Researcher: Which surface of the target, a bacterial protein-tyrosine-phosphatase, does this 77-residue minibinder cover?

Target: MIRVLFVCMGNICRSPTAEGVFRQLLREAQLDGQVETESAGTHGYHVGRPPDPRAQEAARKRGVDISDLRARQVELSDYDYFDYLLVMDRGNLDILLAEAPQAQRDKVRMFLEFAAEASQDEVPDPYYGGDRGFERVLDLVEEGARGFLEHLRRQHGL

Starting binder: NIENLSPEERKELEEVIEEIKEFQVKKYGNDEEDLEEVIERFLNDKEYLQDFFRDHPQNADLKERLRKLGIYPKDWQ

Modeller: It covers the target loop from Y127 to G130, the adjoining helix residues D131 and R132, and a patch including Y45, R49 and R54. All structures and binding effects here are computed, not measured. Each step is compared with the working design, the best so far.

Researcher: Binder D31, in a loop, lies against target R132 and forms a salt bridge with it. Should D31N count as a gain in binding?

Modeller: No, it is predicted to be neutral and is not kept. The uncharged asparagine only grazes R132, so this salt bridge seems dispensable.

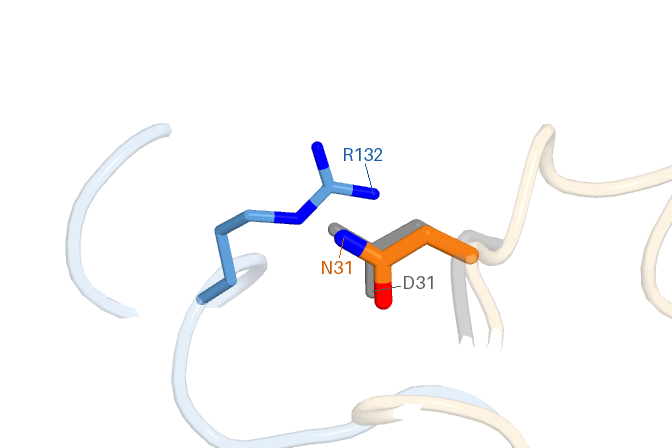
D31N beside target R132, with the old side chain gray, the new one orange and target residues blue. Each close-up shows one of several predicted models, with close polar atoms joined by dashes; some don't hold up in repeat predictions, and the text doesn't count them.

Researcher: Binder K68, in helix 4, has no lasting target contact. If K68R were the only difference, would binding remain the same?

Modeller: Yes, it is expected to, and K68 stays. Arginine keeps the charge and likewise finds no steady partner.

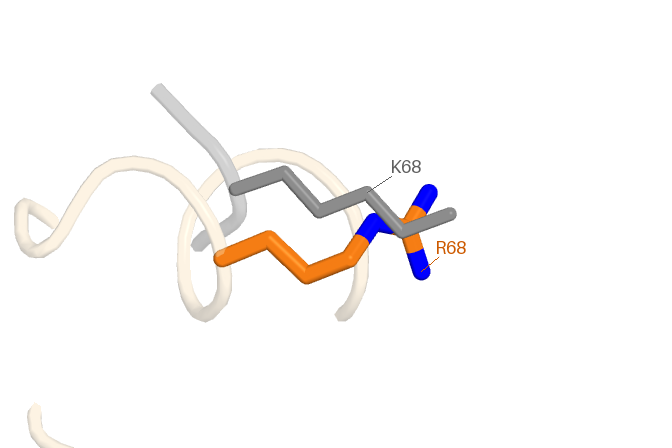
K68R, with no target residue near enough to draw.

Researcher: Binder Q24 in helix 1 hydrogen-bonds to the backbone of target Y128, and E37 in helix 2 to that of target D131, near its negative charge. Does Q24R with E37Q help or harm?

Modeller: Neither, really, in the prediction, so the pair is dropped. The binder shifts: R24 bonds to the backbone of target Y128 and G129, Q37 disengages, and binder E32 takes over D31's salt bridge to R132. Gains and losses may cancel.

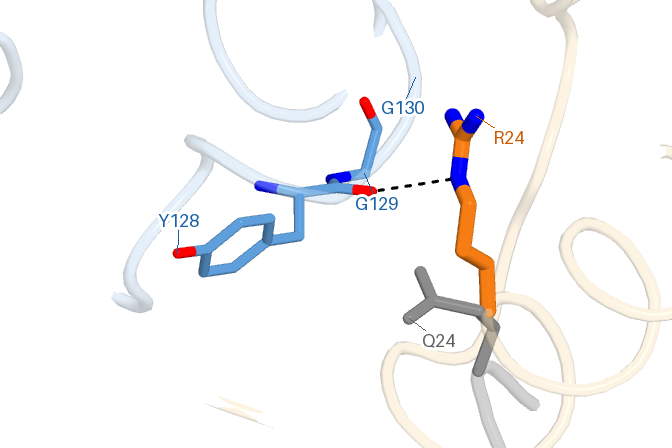
Q24R with target Y128, G129 and G130.

Researcher: Binder D51, in helix 3, rests on target Y127 and Y128 and hydrogen-bonds to both, to Y128 through its own backbone. How would D51T with Q24R fare?

Modeller: Likely worse than the working design. No reliable bound arrangement emerges. Losing the aspartate's bond to Y127 may matter, but this step cannot separate the replacements.

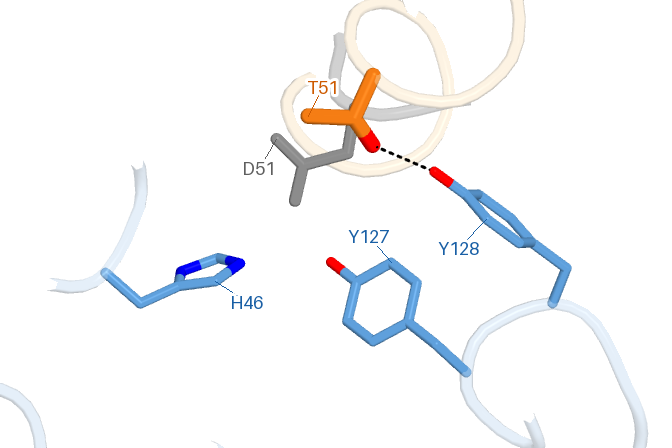
D51T with target H46, Y127 and Y128.

Researcher: The binder's own R54, in helix 3, leans on target Y45. Suppose R54I were present. Would this be a poorer binder?

Modeller: Yes, it is predicted to be poorer, and its placement is uncertain. A long, flexible side chain may reach the tyrosine ring where a shorter, branched one cannot.

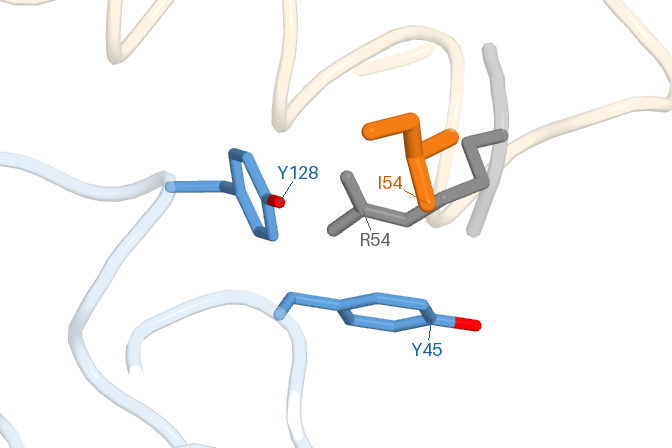
Binder R54I with target Y45 and Y128.

Researcher: Back at binder D51, against the two target tyrosines, should D51V alone be considered a gain?

Modeller: No, it loses predicted binding and has no dependable pose. Valine's side chain cannot hydrogen-bond to Y127, and, like threonine, it branches close to the backbone, which may fit this helix poorly.

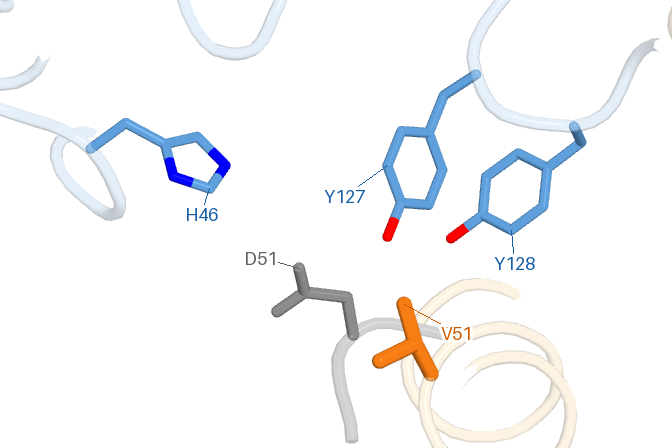
D51V with target H46, Y127 and Y128.

Researcher: If the only change were binder R54V, at the contact with target Y45, would binding stay the same?

Modeller: No, it is expected to decrease. The new contacts are unresolved, but valine plausibly shares isoleucine's lack of reach.

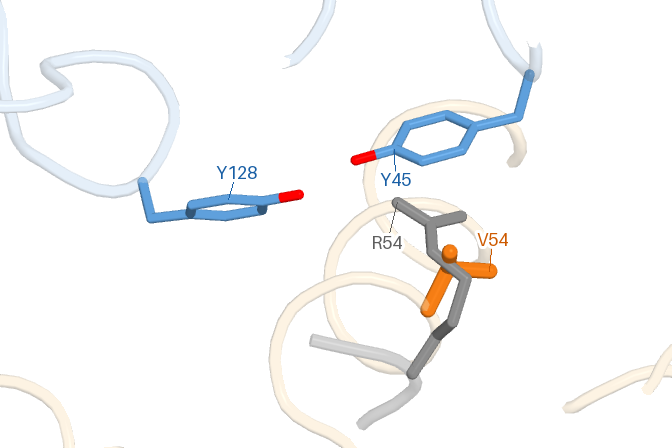
Binder R54V with target Y45 and Y128.

Researcher: Binder Y28 in helix 1 and D55 in helix 3 both press against target Y128, and D55 hydrogen-bonds to it. Tell me plainly whether Y28T with D55L helps or harms.

Modeller: It harms predicted binding greatly, leaving no convincing pose. The pair removes an aromatic neighbour and a polar partner of Y128, and either loss could be responsible.

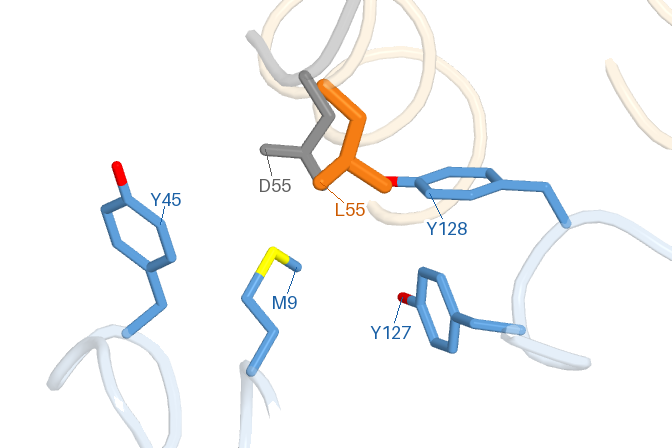
D55L laid onto the earlier design's pose, with target M9, Y45, Y127 and Y128.

Researcher: Binder E37 still bonds to the backbone of the acidic target D131. Were the binder to carry E37Q alone, how would it fare?

Modeller: Likely better, and it becomes the working design. In a shifted pose, Q37 makes no steady contact, while binder E32 settles against target G130 and D131 and bonds to the D131 backbone. Some contacts with target Y128 and G129 go. Removing a negative charge may ease repulsion and permit the shift. Q24R apparently offsets this benefit in the earlier pair.

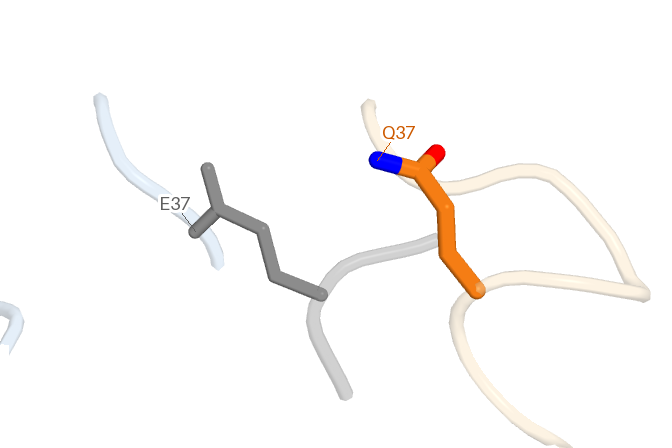
E37Q, with the old binder laid onto the new pose and no target residue near enough to draw.

Researcher: Suppose binder R54, resting on target Y45, underwent R54M. Would the binder be poorer?

Modeller: No, it is modelled as about as good, and R54 stays. Methionine still lies against Y45, while a shift lets binder Q37 replace E32 at target G130 and D131. Given isoleucine and valine, length and flexibility seem to matter more here than charge.

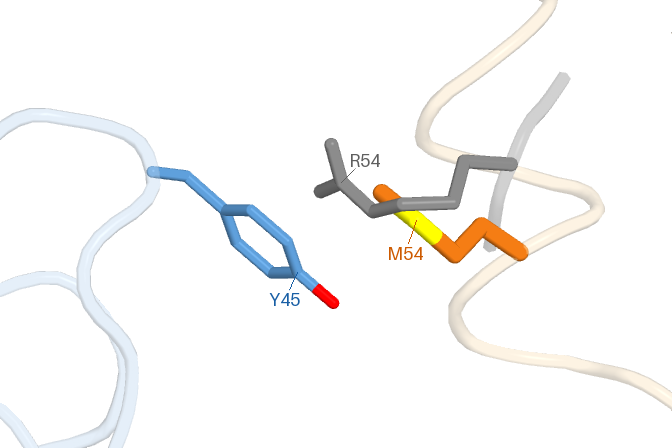
Binder R54M with target Y45.

Researcher: Binder loop residues Q58 and N59 have no regular contact with the target. Is Q58E with N59L a gain-of-binding variant?

Modeller: Yes, it gains predicted binding, and both are carried forward. Neither new residue engages the target, so the contacts do not explain the gain.

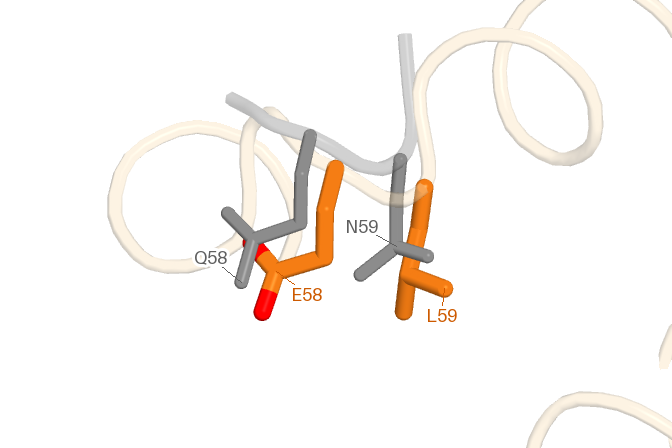
Q58E and N59L, with no target residue near enough to draw.

Researcher: Binder D55 touches and hydrogen-bonds to target Y128. With D55W as the sole difference, would binding be unchanged?

Modeller: No, it is predicted to fall sharply, with no trustworthy pose. Tryptophan removes the carboxylate and is probably too bulky for the space beside Y128.

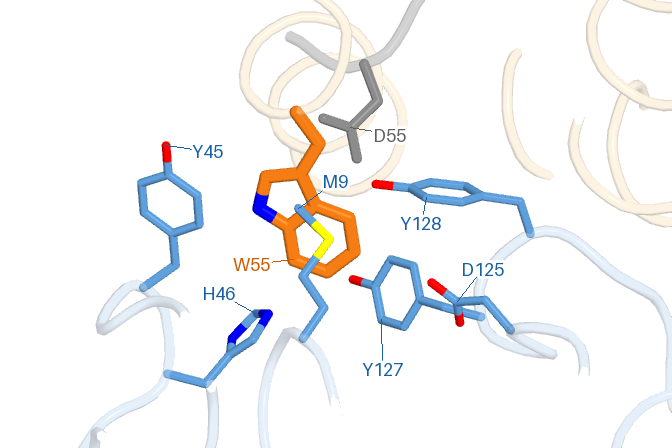
D55W with target M9, Y45, H46, D125, Y127 and Y128.

Researcher: In helix 2, binder E32 lies along target G130 to R132, bonding to the backbone of D131 and R132 and salt-bridging R132, despite D131's nearby charge. Binder R41 sits near the similarly charged target R54. Does E32Q with R41L help or harm?

Modeller: It harms modelled binding severely, and the binder cannot be placed with confidence. Losing the salt bridge may outweigh any relief from repulsion, though R41L could itself be costly.

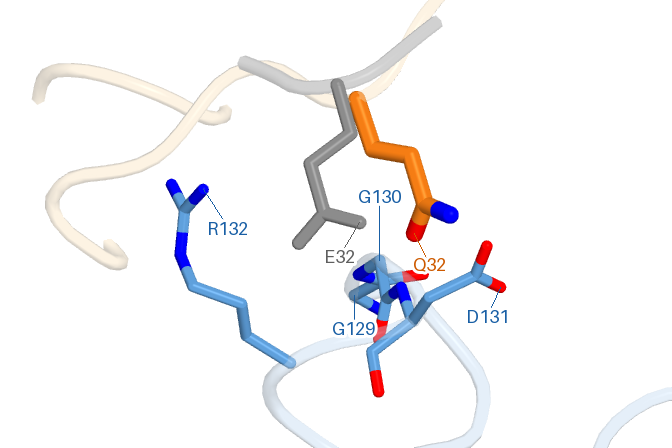
E32Q laid onto the earlier design's pose, with target G129, G130, D131 and R132.

Researcher: Binder loop residue N30 rests on target G129 and G130, and D55 bonds to target Y128. How would N30T with D55I fare?

Modeller: Likely far worse than the working design, with no clear pose. N30T may contribute, but every variant with a hydrophobic residue at 55 does badly, suggesting Y128 needs its small polar partner.

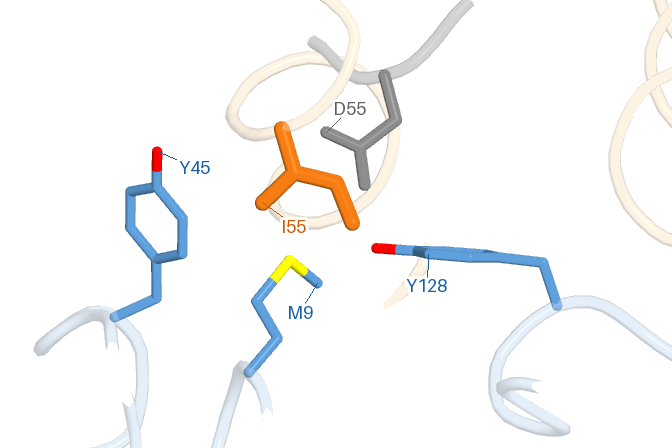
D55I with target M9, Y45 and Y128.

Researcher: Binder Q24 hydrogen-bonds to the backbone of target Y128. Suppose Q24L were present. Would binding be poorer?

Modeller: No, it is predicted to be better, and Q24L is kept. Leucine only brushes Y128, but the pose moves. Binder N30 now bonds to that backbone, and binder D34 and V38 meet target G130 and G129, while D51 loses a bond to target H46. The benefit may come from this closer seating on the glycines, which have no side chains to shield them.

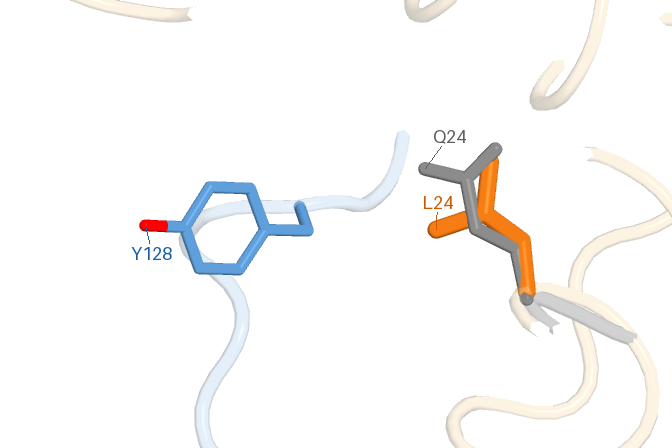
Q24L with target Y128, the old binder laid onto the new pose.

Researcher: Binder K11 in helix 1 and E64 in helix 4 lack stable target contacts. With only K11E and E64K changed, would binding remain the same?

Modeller: Yes, about the same by prediction, and neither is kept. They gain no target partner and leave the net charge unchanged, which may be why.

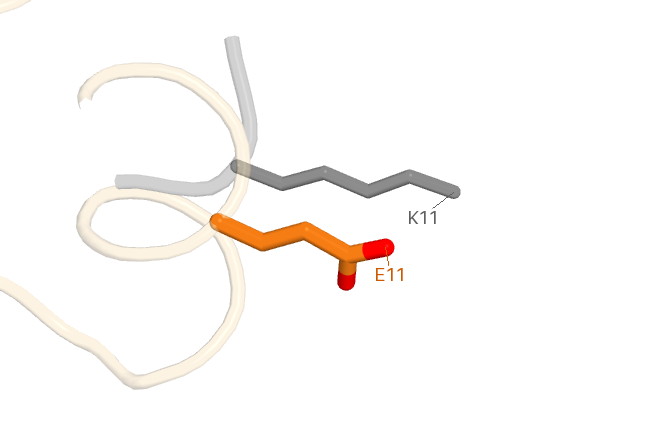
K11E, with no target residue near enough to draw.

Researcher: Binder Q37 now skims target G130 and D131. Binder Y48, in helix 3, lies against target Y127 and Y128 and bonds to the Y127 backbone. Plainly, does Q37Y with Y48I help or harm?

Modeller: It harms predicted binding badly. Y37 settles on target G129 and G130, but I48 hardly reaches the tyrosines, and binder D34 leaves G130. Losing Y48's ring and hydrogen bond is a likely cause, though neither replacement is isolated.

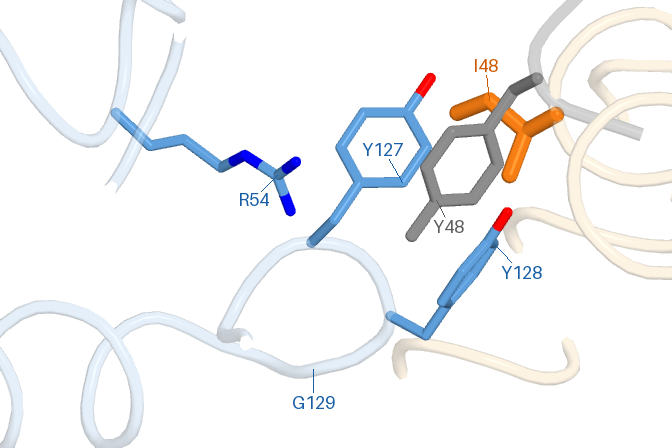
Y48I with target R54, Y127, Y128 and G129.

Researcher: Neither binder I39 in helix 2 nor A60 in helix 4 consistently touches the target. How would a binder carrying I39F and A60S fare?

Modeller: Likely better, and both join the working design. They stay off the interface, but binder D31 and Q37 come to rest on target R132 and G130, and binder R41 salt-bridges target D52. Binder F42 leaves Y128. The pair may act indirectly, by adjusting how the helices sit together.

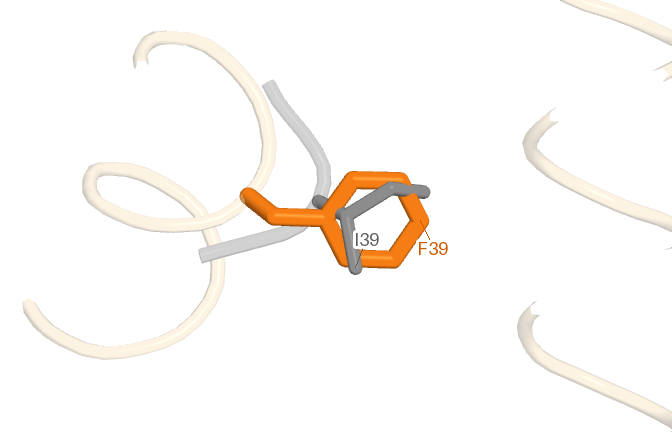
I39F, with no target residue near enough to draw.

Researcher: Binder N30 bonds to the backbone of target Y128, and binder R54 lies on target Y45. Should N30D with R54S count as a gain?

Modeller: No, it loses a great deal of predicted binding. D30 only grazes target Y128, G129 and R132, and S54 scarcely meets Y45, although binder D34 gains a bond to the G130 backbone. Aspartate lacks asparagine's hydrogen-bond donor and serine is short, so either could account for the loss.

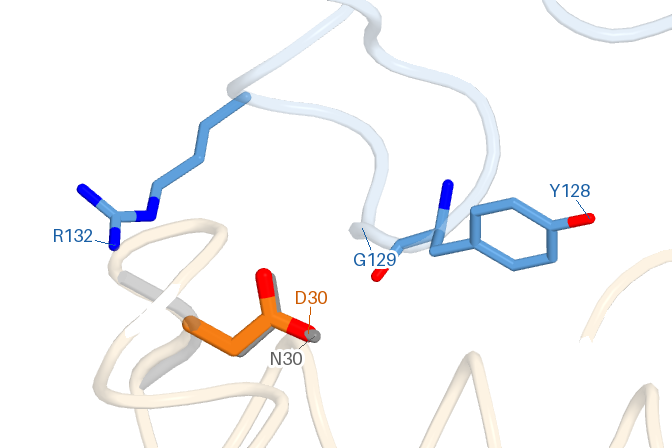
N30D with target Y128, G129 and R132.

Researcher: Which design comes out best overall?

Modeller: The one carrying Q24L, E37Q, I39F, Q58E, N59L and A60S. It is predicted to bind far better than the start, with a confidently modelled interface.

Final binder: NIENLSPEERKELEEVIEEIKEFLVKKYGNDEEDLEQVFERFLNDKEYLQDFFRDHPELSDLKERLRKLGIYPKDWQ

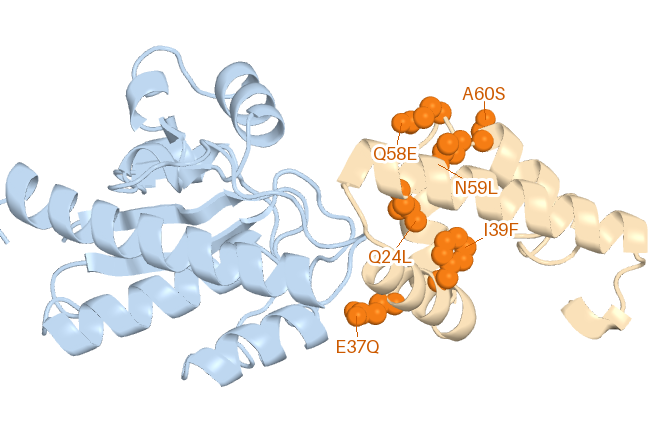
The final complex, with the target pale blue, the binder pale orange and side chains that differ from the start as orange spheres.

Researcher: What does this target want from a binder?

Modeller: The predictions favor surrounding target Y127 and Y128 with both rings and polar partners. Binder Y28, Y48, F52 and H56 supply the rings, while D51, D55 and the amide of N30 supply hydrogen bonds. Binder position 54 does best with a long, flexible side chain, arginine or methionine, against target Y45.

Around that centre, the modelled interface pairs opposite charges: binder D31 and D34 with target R132, binder E47 with target R49, and binder R41 with target D52, though D31's charge appears optional in the starting design. The predictions also favor neutral glutamine at binder position 37, near target D131, and leucine at 24. The replacements at 58 and 59, and at 39 and 60, are supported only as pairs, without direct target contact.

They disfavor hydrophobic residues at binder position 55 and residues branched near the backbone at 51 or 54. On the less certain evidence of paired replacements, they also advise against shrinking Y28, Y48 or R54 of the binder, replacing its N30, or neutralizing its E32 and R41 together.